A binder for this site on a putative bacterial nucleotidyltransferase had to solve a problem of mixed chemistry. Aromatic and aliphatic side chains, which are favorable to bury, lay alongside acidic and basic groups, which give up water reluctantly unless offered a polar partner. All structures and binding outcomes described here were estimated by computation, and none was measured.

The target sequence was: MLKSREQILGLIEQNRDTLKKFGVRRLGLFGSSARGEATSNSDLDFVVDLAEKSFDAYMDLKAYLEDLFGCRVDLVLADTIKPRLRPIIQRETVYASGL

The starting design, a 70-residue minibinder, was: SLKEKIEEFIKFVEERIDQAPIPGQQIKLIYDQLVKMKDSGNYDEEKFKKYKKEILDLLKKDKELVKEYQ

Structure prediction before any mutation:
Amino acid sequence: MLKSREQILGLIEQNRDTLKKFGVRRLGLFGSSARGEATSNSDLDFVVDLAEKSFDAYMDLKAYLEDLFGCRVDLVLADTIKPRLRPIIQRETVYASGL
Amino acid sequence: SLKEKIEEFIKFVEERIDQAPIPGQQIKLIYDQLVKMKDSGNYDEEKFKKYKKEILDLLKKDKELVKEYQ
Repeated sequence: MLKSREQILGLIEQNRDTLKKFGVRRLGLFGSSARGEATSNSDLDFVVDLAEKSFDAYMDLKAYLEDLFGCRVDLVLADTIKPRLRPIIQRETVYASGL
Repeated sequence: SLKEKIEEFIKFVEERIDQAPIPGQQIKLIYDQLVKMKDSGNYDEEKFKKYKKEILDLLKKDKELVKEYQ
């Protein structure tokens, strides 16, 4: 079932203790789901600030979120966004509370 | 052979990794795992298939983001 932006952010906030254990400092929704333009086939686009940027941390978090939401998740490391695109992505990003 | 497939894919990634403006670092994290597999000689076909899929998905998403934010 397609979830609204508010439902997506609410589910993240309900699971914030688990996300903190993955090393998540901030997790934001961007893209079509943040703009209210998502369809049932849309990926969820997240930007994340991770305490440790390792292969295991990235892949484990991505898999956790895909299981949590039941769909494909595109996970972007915040500090790797090219400077030209950073303001554009940040402008539409909505961050979950409590992290 | 699996070795040759892994080495060919590593070269494919090397040619493209600097052209991926958003997911480049995520691609590099996975690329480093492929290089470890190559250097160790411990080839794992299931891991290779998984890493290849992840890199190809990141390259596809990068093209979508570049197009959307042009």

In the starting model, the binder's loop residues Pro21 and Ile22 rested on target Lys82 and Leu85. Its second helix lay across target Phe55, Tyr58, Leu77 and Thr80, while its third formed salt bridges with target Arg35, Asp45, Lys62 and Asp74. A script chose the swaps, and each candidate was built from and compared with the working design, meaning the best one up to that point.

The first candidate changed Ile22 to Val and, in comparison to the starting design, showed essentially no change in predicted affinity. The isoleucine had rested against target Leu85, whereas the valine, one carbon smaller, only grazed target Lys82. The Leu85 contact seemed to contribute little in this version of the loop, and the swap was not kept.

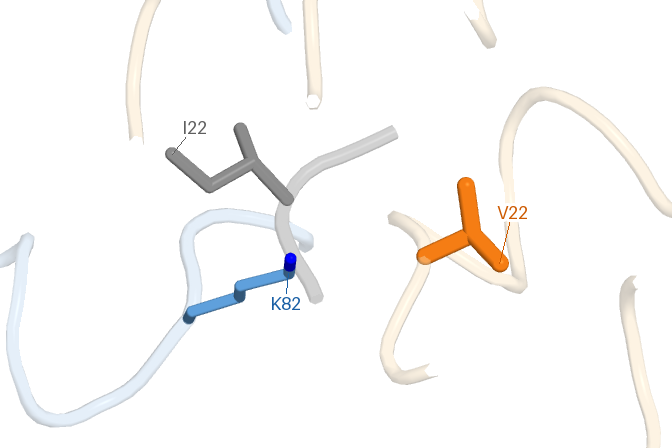
Ile22 to Val is shown near target Lys82, with the old binder laid onto the new pose, the old side chain in gray, the new one in orange and the target in blue. The close-ups each come from a single predicted structure, whose polar contacts are dashed; the description keeps to bonds found in a majority of the models.

Carrying Pro21 to Glu and Lys49 to Leu, the binder was expected to attach more firmly. Proline had simply leaned on target Lys82. Glu21 kept that contact and added a main-chain hydrogen bond to it, a salt bridge to target Arg84 and packing against target Leu85. Unlike proline, glutamate has a backbone NH to donate, and its charge complements this basic stretch. The backbones of binder Asp18 and Ala20 also bonded to Lys82, and binder Ile22 reached target Ile89. Position 49, in the third helix, made no lasting contact as either residue, so the loop offered the likelier explanation, although the swaps were not separated. Both entered the working design.

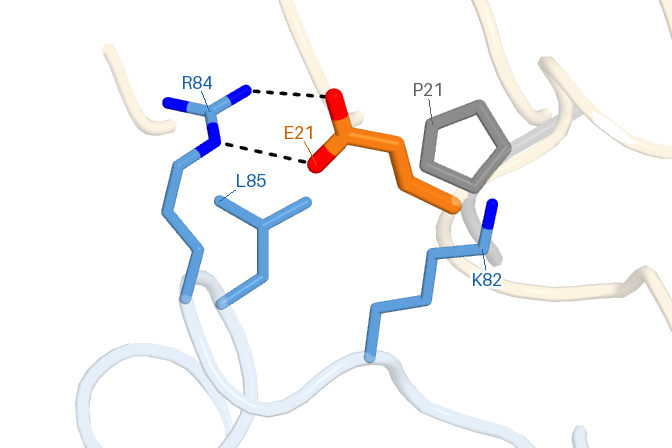
Pro21 to Glu is shown with target Lys82, Arg84 and Leu85.

Asp57 to His, in the third helix, appeared to leave modelled affinity much higher. The aspartate had formed a salt bridge with target Arg72. Histidine instead hydrogen-bonded to target Asp43, Arg72 and Asp74 and packed against the latter two. Because that arginine lay among acids, a ring able both to donate and to accept hydrogen bonds probably suited the patch better than another carboxylate. Binder Lys61 lost its packing on Asp74 and binder Tyr69 its bond to target Arg35, but the swap was carried forward.

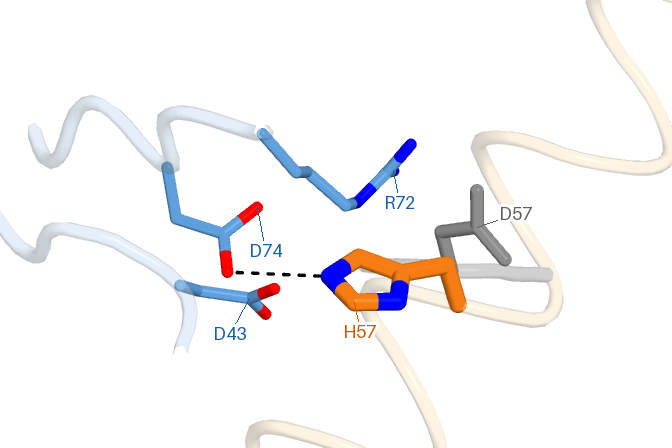
Asp57 to His is shown with target Asp43, Arg72 and Asp74.

In the computational screen, Glu54 to Asp together with Glu68 to Met was predicted to weaken binding. Both lay in the third helix. The shorter Asp54 gave up salt bridges to target Lys62 and Arg72 and merely brushed target Met59, while neutral Met68 could not keep the bridge to target Arg35. Binder Lys61 also lost its pairing with target Asp43. Losing ion pairs with little in return was a plausible cause, and neither swap was retained.

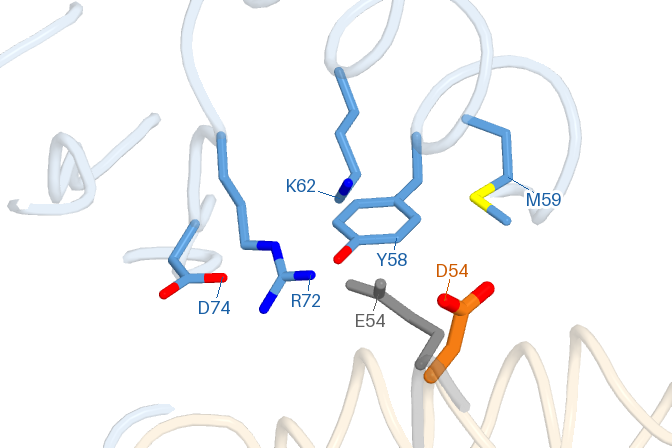
Glu54 to Asp is shown with target Met59, Lys62, Arg72 and Asp74.

The Leu29 to Glu variant's predicted grip was far looser than before. From the second helix, leucine had covered target Ser54, Phe55 and Tyr58, but the glutamate could not be placed reliably. Burying a charge against this largely aromatic surface was presumably costly, and Leu29 stayed.

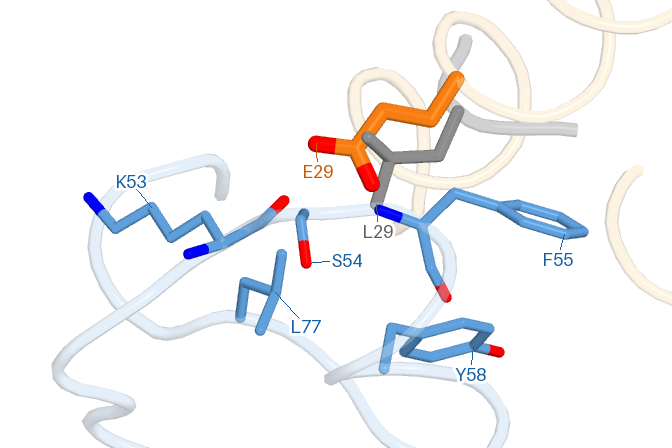
Leu29 to Glu is shown with target Ser54, Phe55 and Tyr58.

Relative to the working design, the binder carrying Gln19 to Lys and Ile22 to Val showed a gain in computed affinity. Residue 19, in the first helix, only skimmed target Lys82 before and after, and valine touched the same target residues as isoleucine had, namely Val76, Leu85 and Ile89. Binder Glu21 lost its packing on Lys82, and binder Lys61 its bridge to target Asp43. These contacts did not explain the gain. Val22 had been neutral alone, but in a different loop, so neither swap could take the credit. Both were kept.

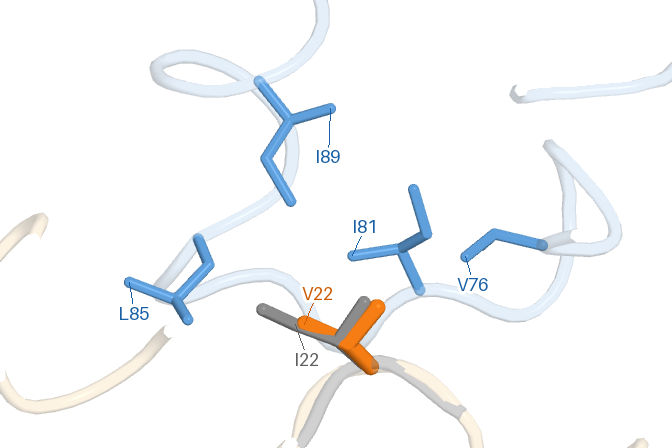
Ile22 to Val is shown with target Val76, Ile81, Leu85 and Ile89.

With Leu29 to Tyr, Glu54 to Asp and Glu68 to Asp, the binder was predicted to attach less firmly. Tyr29 preserved the leucine's contacts, reached target Leu77 and bonded to the backbone of target Ser54, but binder Gln26 lost its hydrogen bond to the backbone of target Leu75. The shortened acids no longer paired with target Lys62, Arg72 and Arg35. Either disturbance might have outweighed the added contacts, and the candidate was set aside.

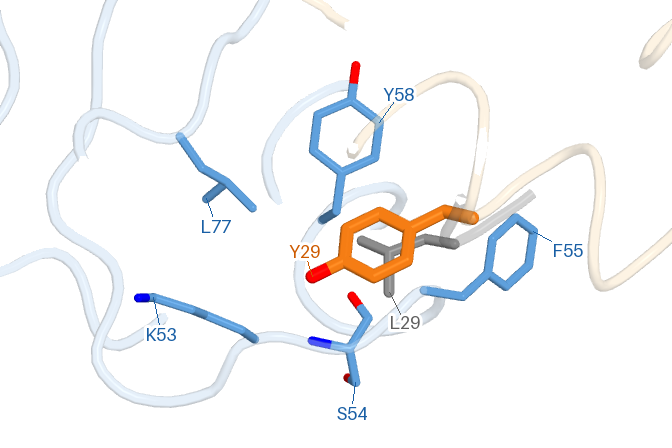
Leu29 to Tyr is shown with target Ser54, Phe55, Tyr58 and Leu77.

Ala20 to Leu combined with Gln26 to Ala seemed to leave predicted affinity much lower. Gln26 had extended from the second helix across target Tyr58, Val76 and Leu77 to bond with the Leu75 backbone, and alanine retained only the Tyr58 contact. Loop residue 20 kept its main-chain bond to target Lys82. The visible loss was thus a side chain that both filled space and satisfied a backbone polar group, although Leu20 may have shared the blame. Neither swap was kept.

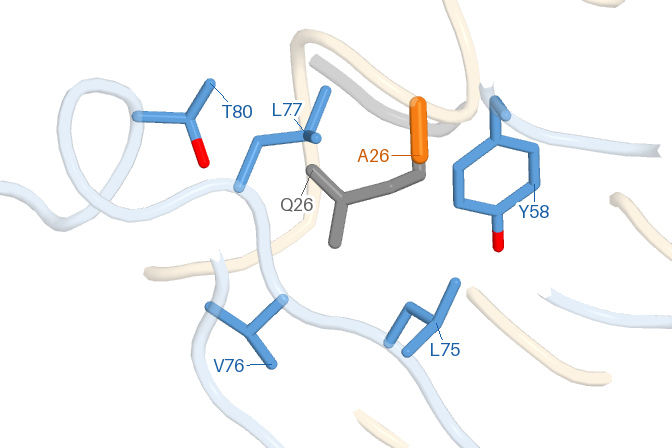
Gln26 to Ala is shown with target Tyr58, Leu75, Val76 and Leu77.

The screen predicted that Glu21 to Ser with Val66 to Ile would weaken binding greatly. Serine preserved the main-chain bond to target Lys82 but lost the salt bridge to target Arg84, and neither it nor binder Val22 still packed against target Leu85. Position 66, in the third helix, remained marginal to the interface. This suggested that the glutamate side chain mattered beyond its backbone, though a cost from Ile66 could not be excluded. The working design was unchanged.

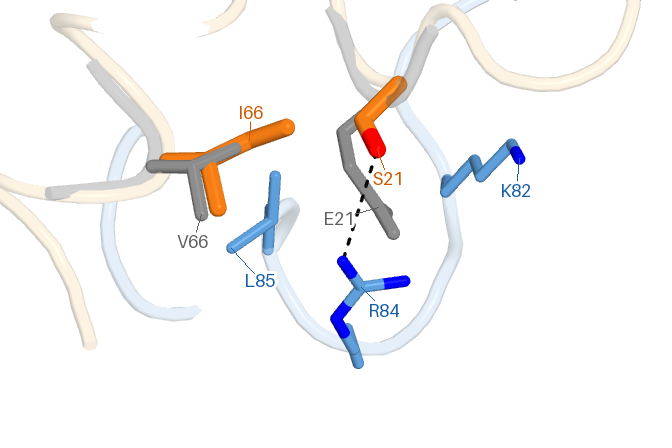
Glu21 to Ser and Val66 to Ile are shown with target Lys82, Arg84 and Leu85.

The modelled grip of the Ile30 to Gly variant was looser than before. Both residues made only glancing contact with target Phe55, but neighbors in the second helix suffered: binder Gln25, Leu29 and Gln33 lost their packing on target Leu77, Tyr58 and Phe55, respectively. Glycine favors helices poorly and may have left this one less well supported. Ile30 was retained.

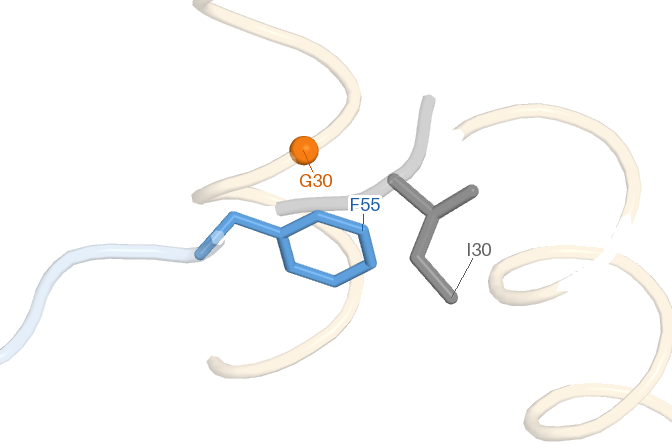
Ile30 to Gly is shown with target Phe55.

Compared with the working design, the candidate bearing Leu29 to Tyr and His57 to Trp showed a loss of predicted affinity. Tryptophan spread over target Asp43, Arg72, Val73 and Asp74 but made none of the histidine's hydrogen bonds. Tyr29 reached target Leu77, and its presence again coincided with loss of the bond from binder Gln26 to target Leu75. Broader packing apparently did not repay the missing polar contacts, and both swaps were dropped.

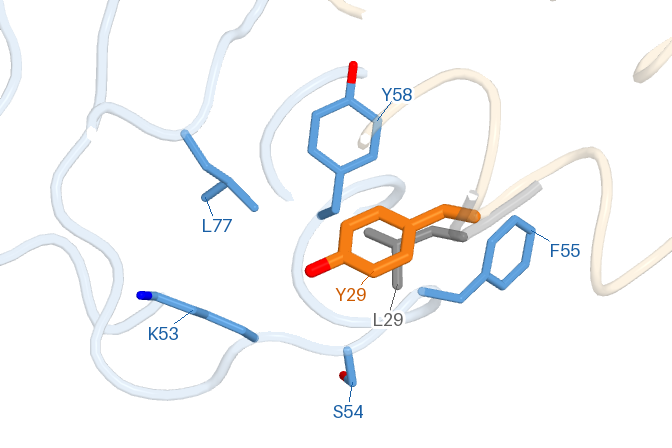
Leu29 to Tyr is shown with target Lys53, Ser54, Phe55, Tyr58 and Leu77.

Carrying His57 to Asp and Val66 to Ile, the binder was expected to attach far less firmly. Asp57 recovered its salt bridge with target Arg72 but forfeited the histidine's hydrogen bonds to that residue and to target Asp74, while binder Glu54 lost its own bridge to Arg72. Ile66, like valine, scarcely met target Arg84 and Leu85. The result agreed with the earlier gain from histidine alone, although Ile66 was again a possible contributor. The candidate was discarded.

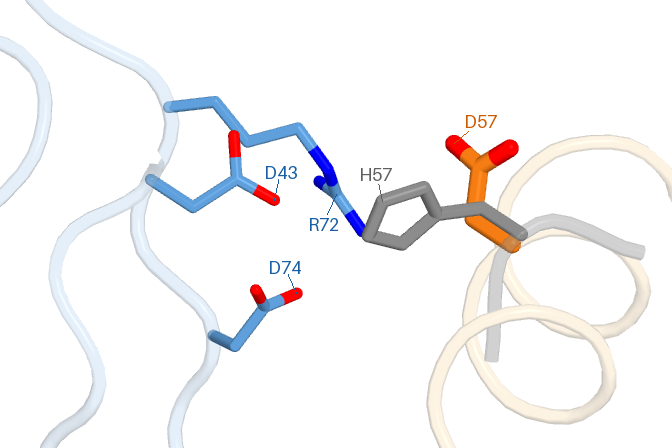
His57 to Asp is shown with target Asp43, Arg72 and Asp74.

Together, Glu54 to Leu, Leu65 to Tyr and Glu68 to Ala appeared to leave computed affinity higher. Leu65 had hardly reached target Phe30 and Leu85, whereas tyrosine packed against Phe30 and hydrogen-bonded to target Asp45, matching an aromatic and an acid with one side chain. Binder Tyr69 also settled on Phe30. Leu54 traded salt bridges with target Lys62 and Arg72 for nonpolar contact with target Met59 and removed a negative charge near target Asp74. Ala68 gave up the bridge to target Arg35. Those ion pairs were therefore dispensable in this combination, perhaps because new contacts replaced them. All three third-helix swaps were adopted, with their separate contributions unresolved.

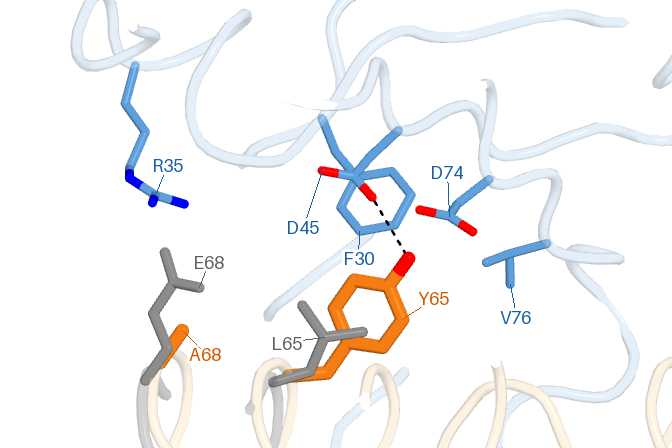
Leu65 to Tyr and Glu68 to Ala are shown with target Phe30, Arg35 and Asp45.

In the screen, Leu58 to Phe was predicted to weaken binding. The ring, in the third helix, pressed against target Tyr58, which leucine had only grazed, but binder Val22 lost target Ile81 and Ile89, and binder Tyr69 lost target Phe30. The extra bulk may have shifted the binder in this sequence context. Leu58 stayed.

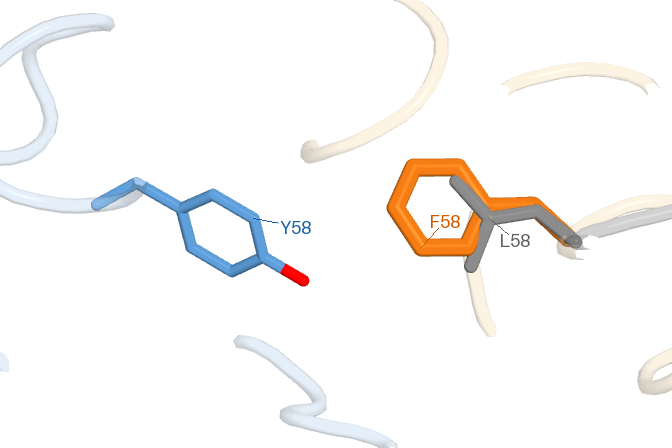
Leu58 to Phe is shown with target Tyr58.

With Ala20 to Leu and Gly24 to Ala, the variant's predicted grip was looser than before. Residue 20 kept its backbone bond to target Lys82, and residue 24, in the second helix, had no persistent target partner in either form. Binder Val22 lost contact with target Ile81 and Ile89, but the swapped residues' own contacts offered no explanation. Neither swap was adopted.

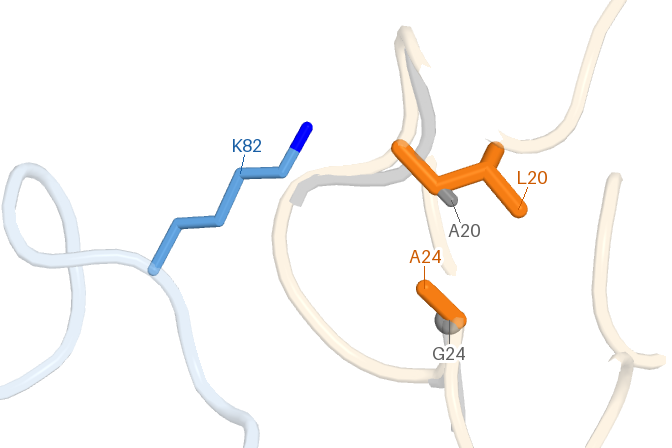
Ala20 to Leu and Gly24 to Ala are shown with target Lys82.

Against the working design, the binder carrying Gln25 to Gly and Leu58 to Phe showed about the same modelled affinity. Gln25 had lain against target Leu77 and Thr80, whereas glycine bonded to Thr80 through its backbone. Phe58 packed against target Tyr58 and Lys62, and binder Gln26 lost contact with target Val76 and Leu77. Since Phe58 alone had been unfavorable, Gly25 apparently offset its cost, possibly by letting the helices sit differently. The pair was not carried forward.

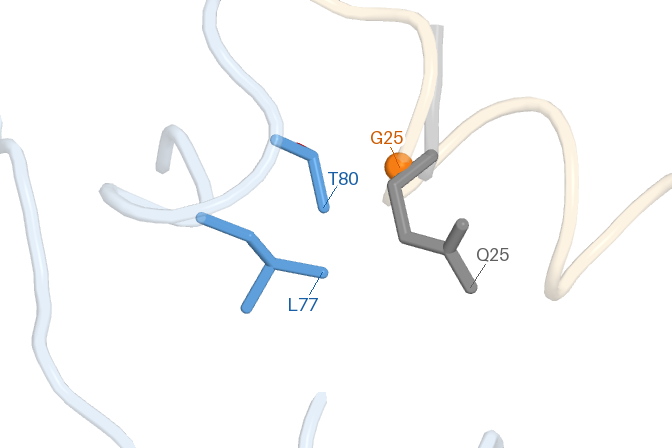
Gln25 to Gly is shown with target Leu77 and Thr80.

With Gly24 to Ala alone, the binder was expected to attach with roughly equal firmness. Neither residue engaged the target consistently. Binder Glu21 gained packing on target Lys82, while binder Val22 lost target Ile81. This neutral result pointed to Leu20, alone or in combination, as the source of the loss when the two were paired. The swap was not kept.

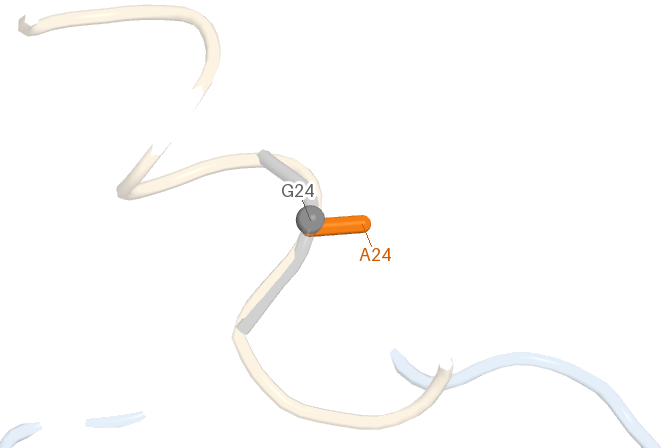
Gly24 to Ala is shown, with no target residue close enough to be drawn.

The best design overall was the one completed by Leu54, Tyr65 and Ala68, which also inherited Lys19, Glu21, Val22, Leu49 and His57. It was predicted to bind far better than the starting design, and its interface was modelled with confidence.

Its sequence was: SLKEKIEEFIKFVEERIDKAEVPGQQIKLIYDQLVKMKDSGNYDEEKFLKYKKLILHLLKKDKEYVKAYQ

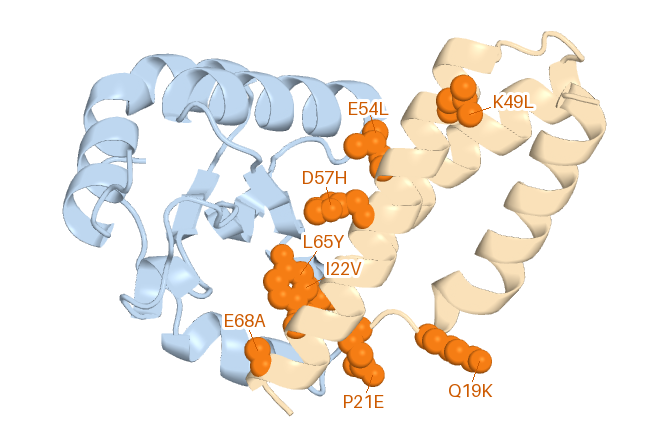
The whole final complex is shown with the target in pale blue, the binder in pale orange and the side chains that differ from the start as orange spheres.

Taken together, the predictions favored a binder loop that offered backbone hydrogen bonds to target Lys82, a glutamate at 21 for target Arg84, and a branched aliphatic residue at 22 for target Val76 and Ile89. In the second helix they favored glutamine at 26 to reach the target Leu75 backbone, leucine at 29 over target Phe55 and Tyr58, and isoleucine at 30 as apparent support. In the third helix, the clearest preference was for histidine at 57, hydrogen-bonding to target Arg72 and Asp74. It was accompanied by Lys61 against target Asp45 and Asp74, a nonpolar residue at 54 against target Met59, and tyrosines at 65 and 69, whose rings met target Phe30 and whose hydroxyls could serve nearby polar groups.

Single swaps argued against an acid at binder position 29 or 57, glycine at 30 and uncompensated bulk at 58. Less directly, combined swaps cautioned against shortening residue 21 or 26, enlarging residue 20, 29, 57 or 66, and surrendering the salt bridges at 54 and 68 without suitable contacts to replace them.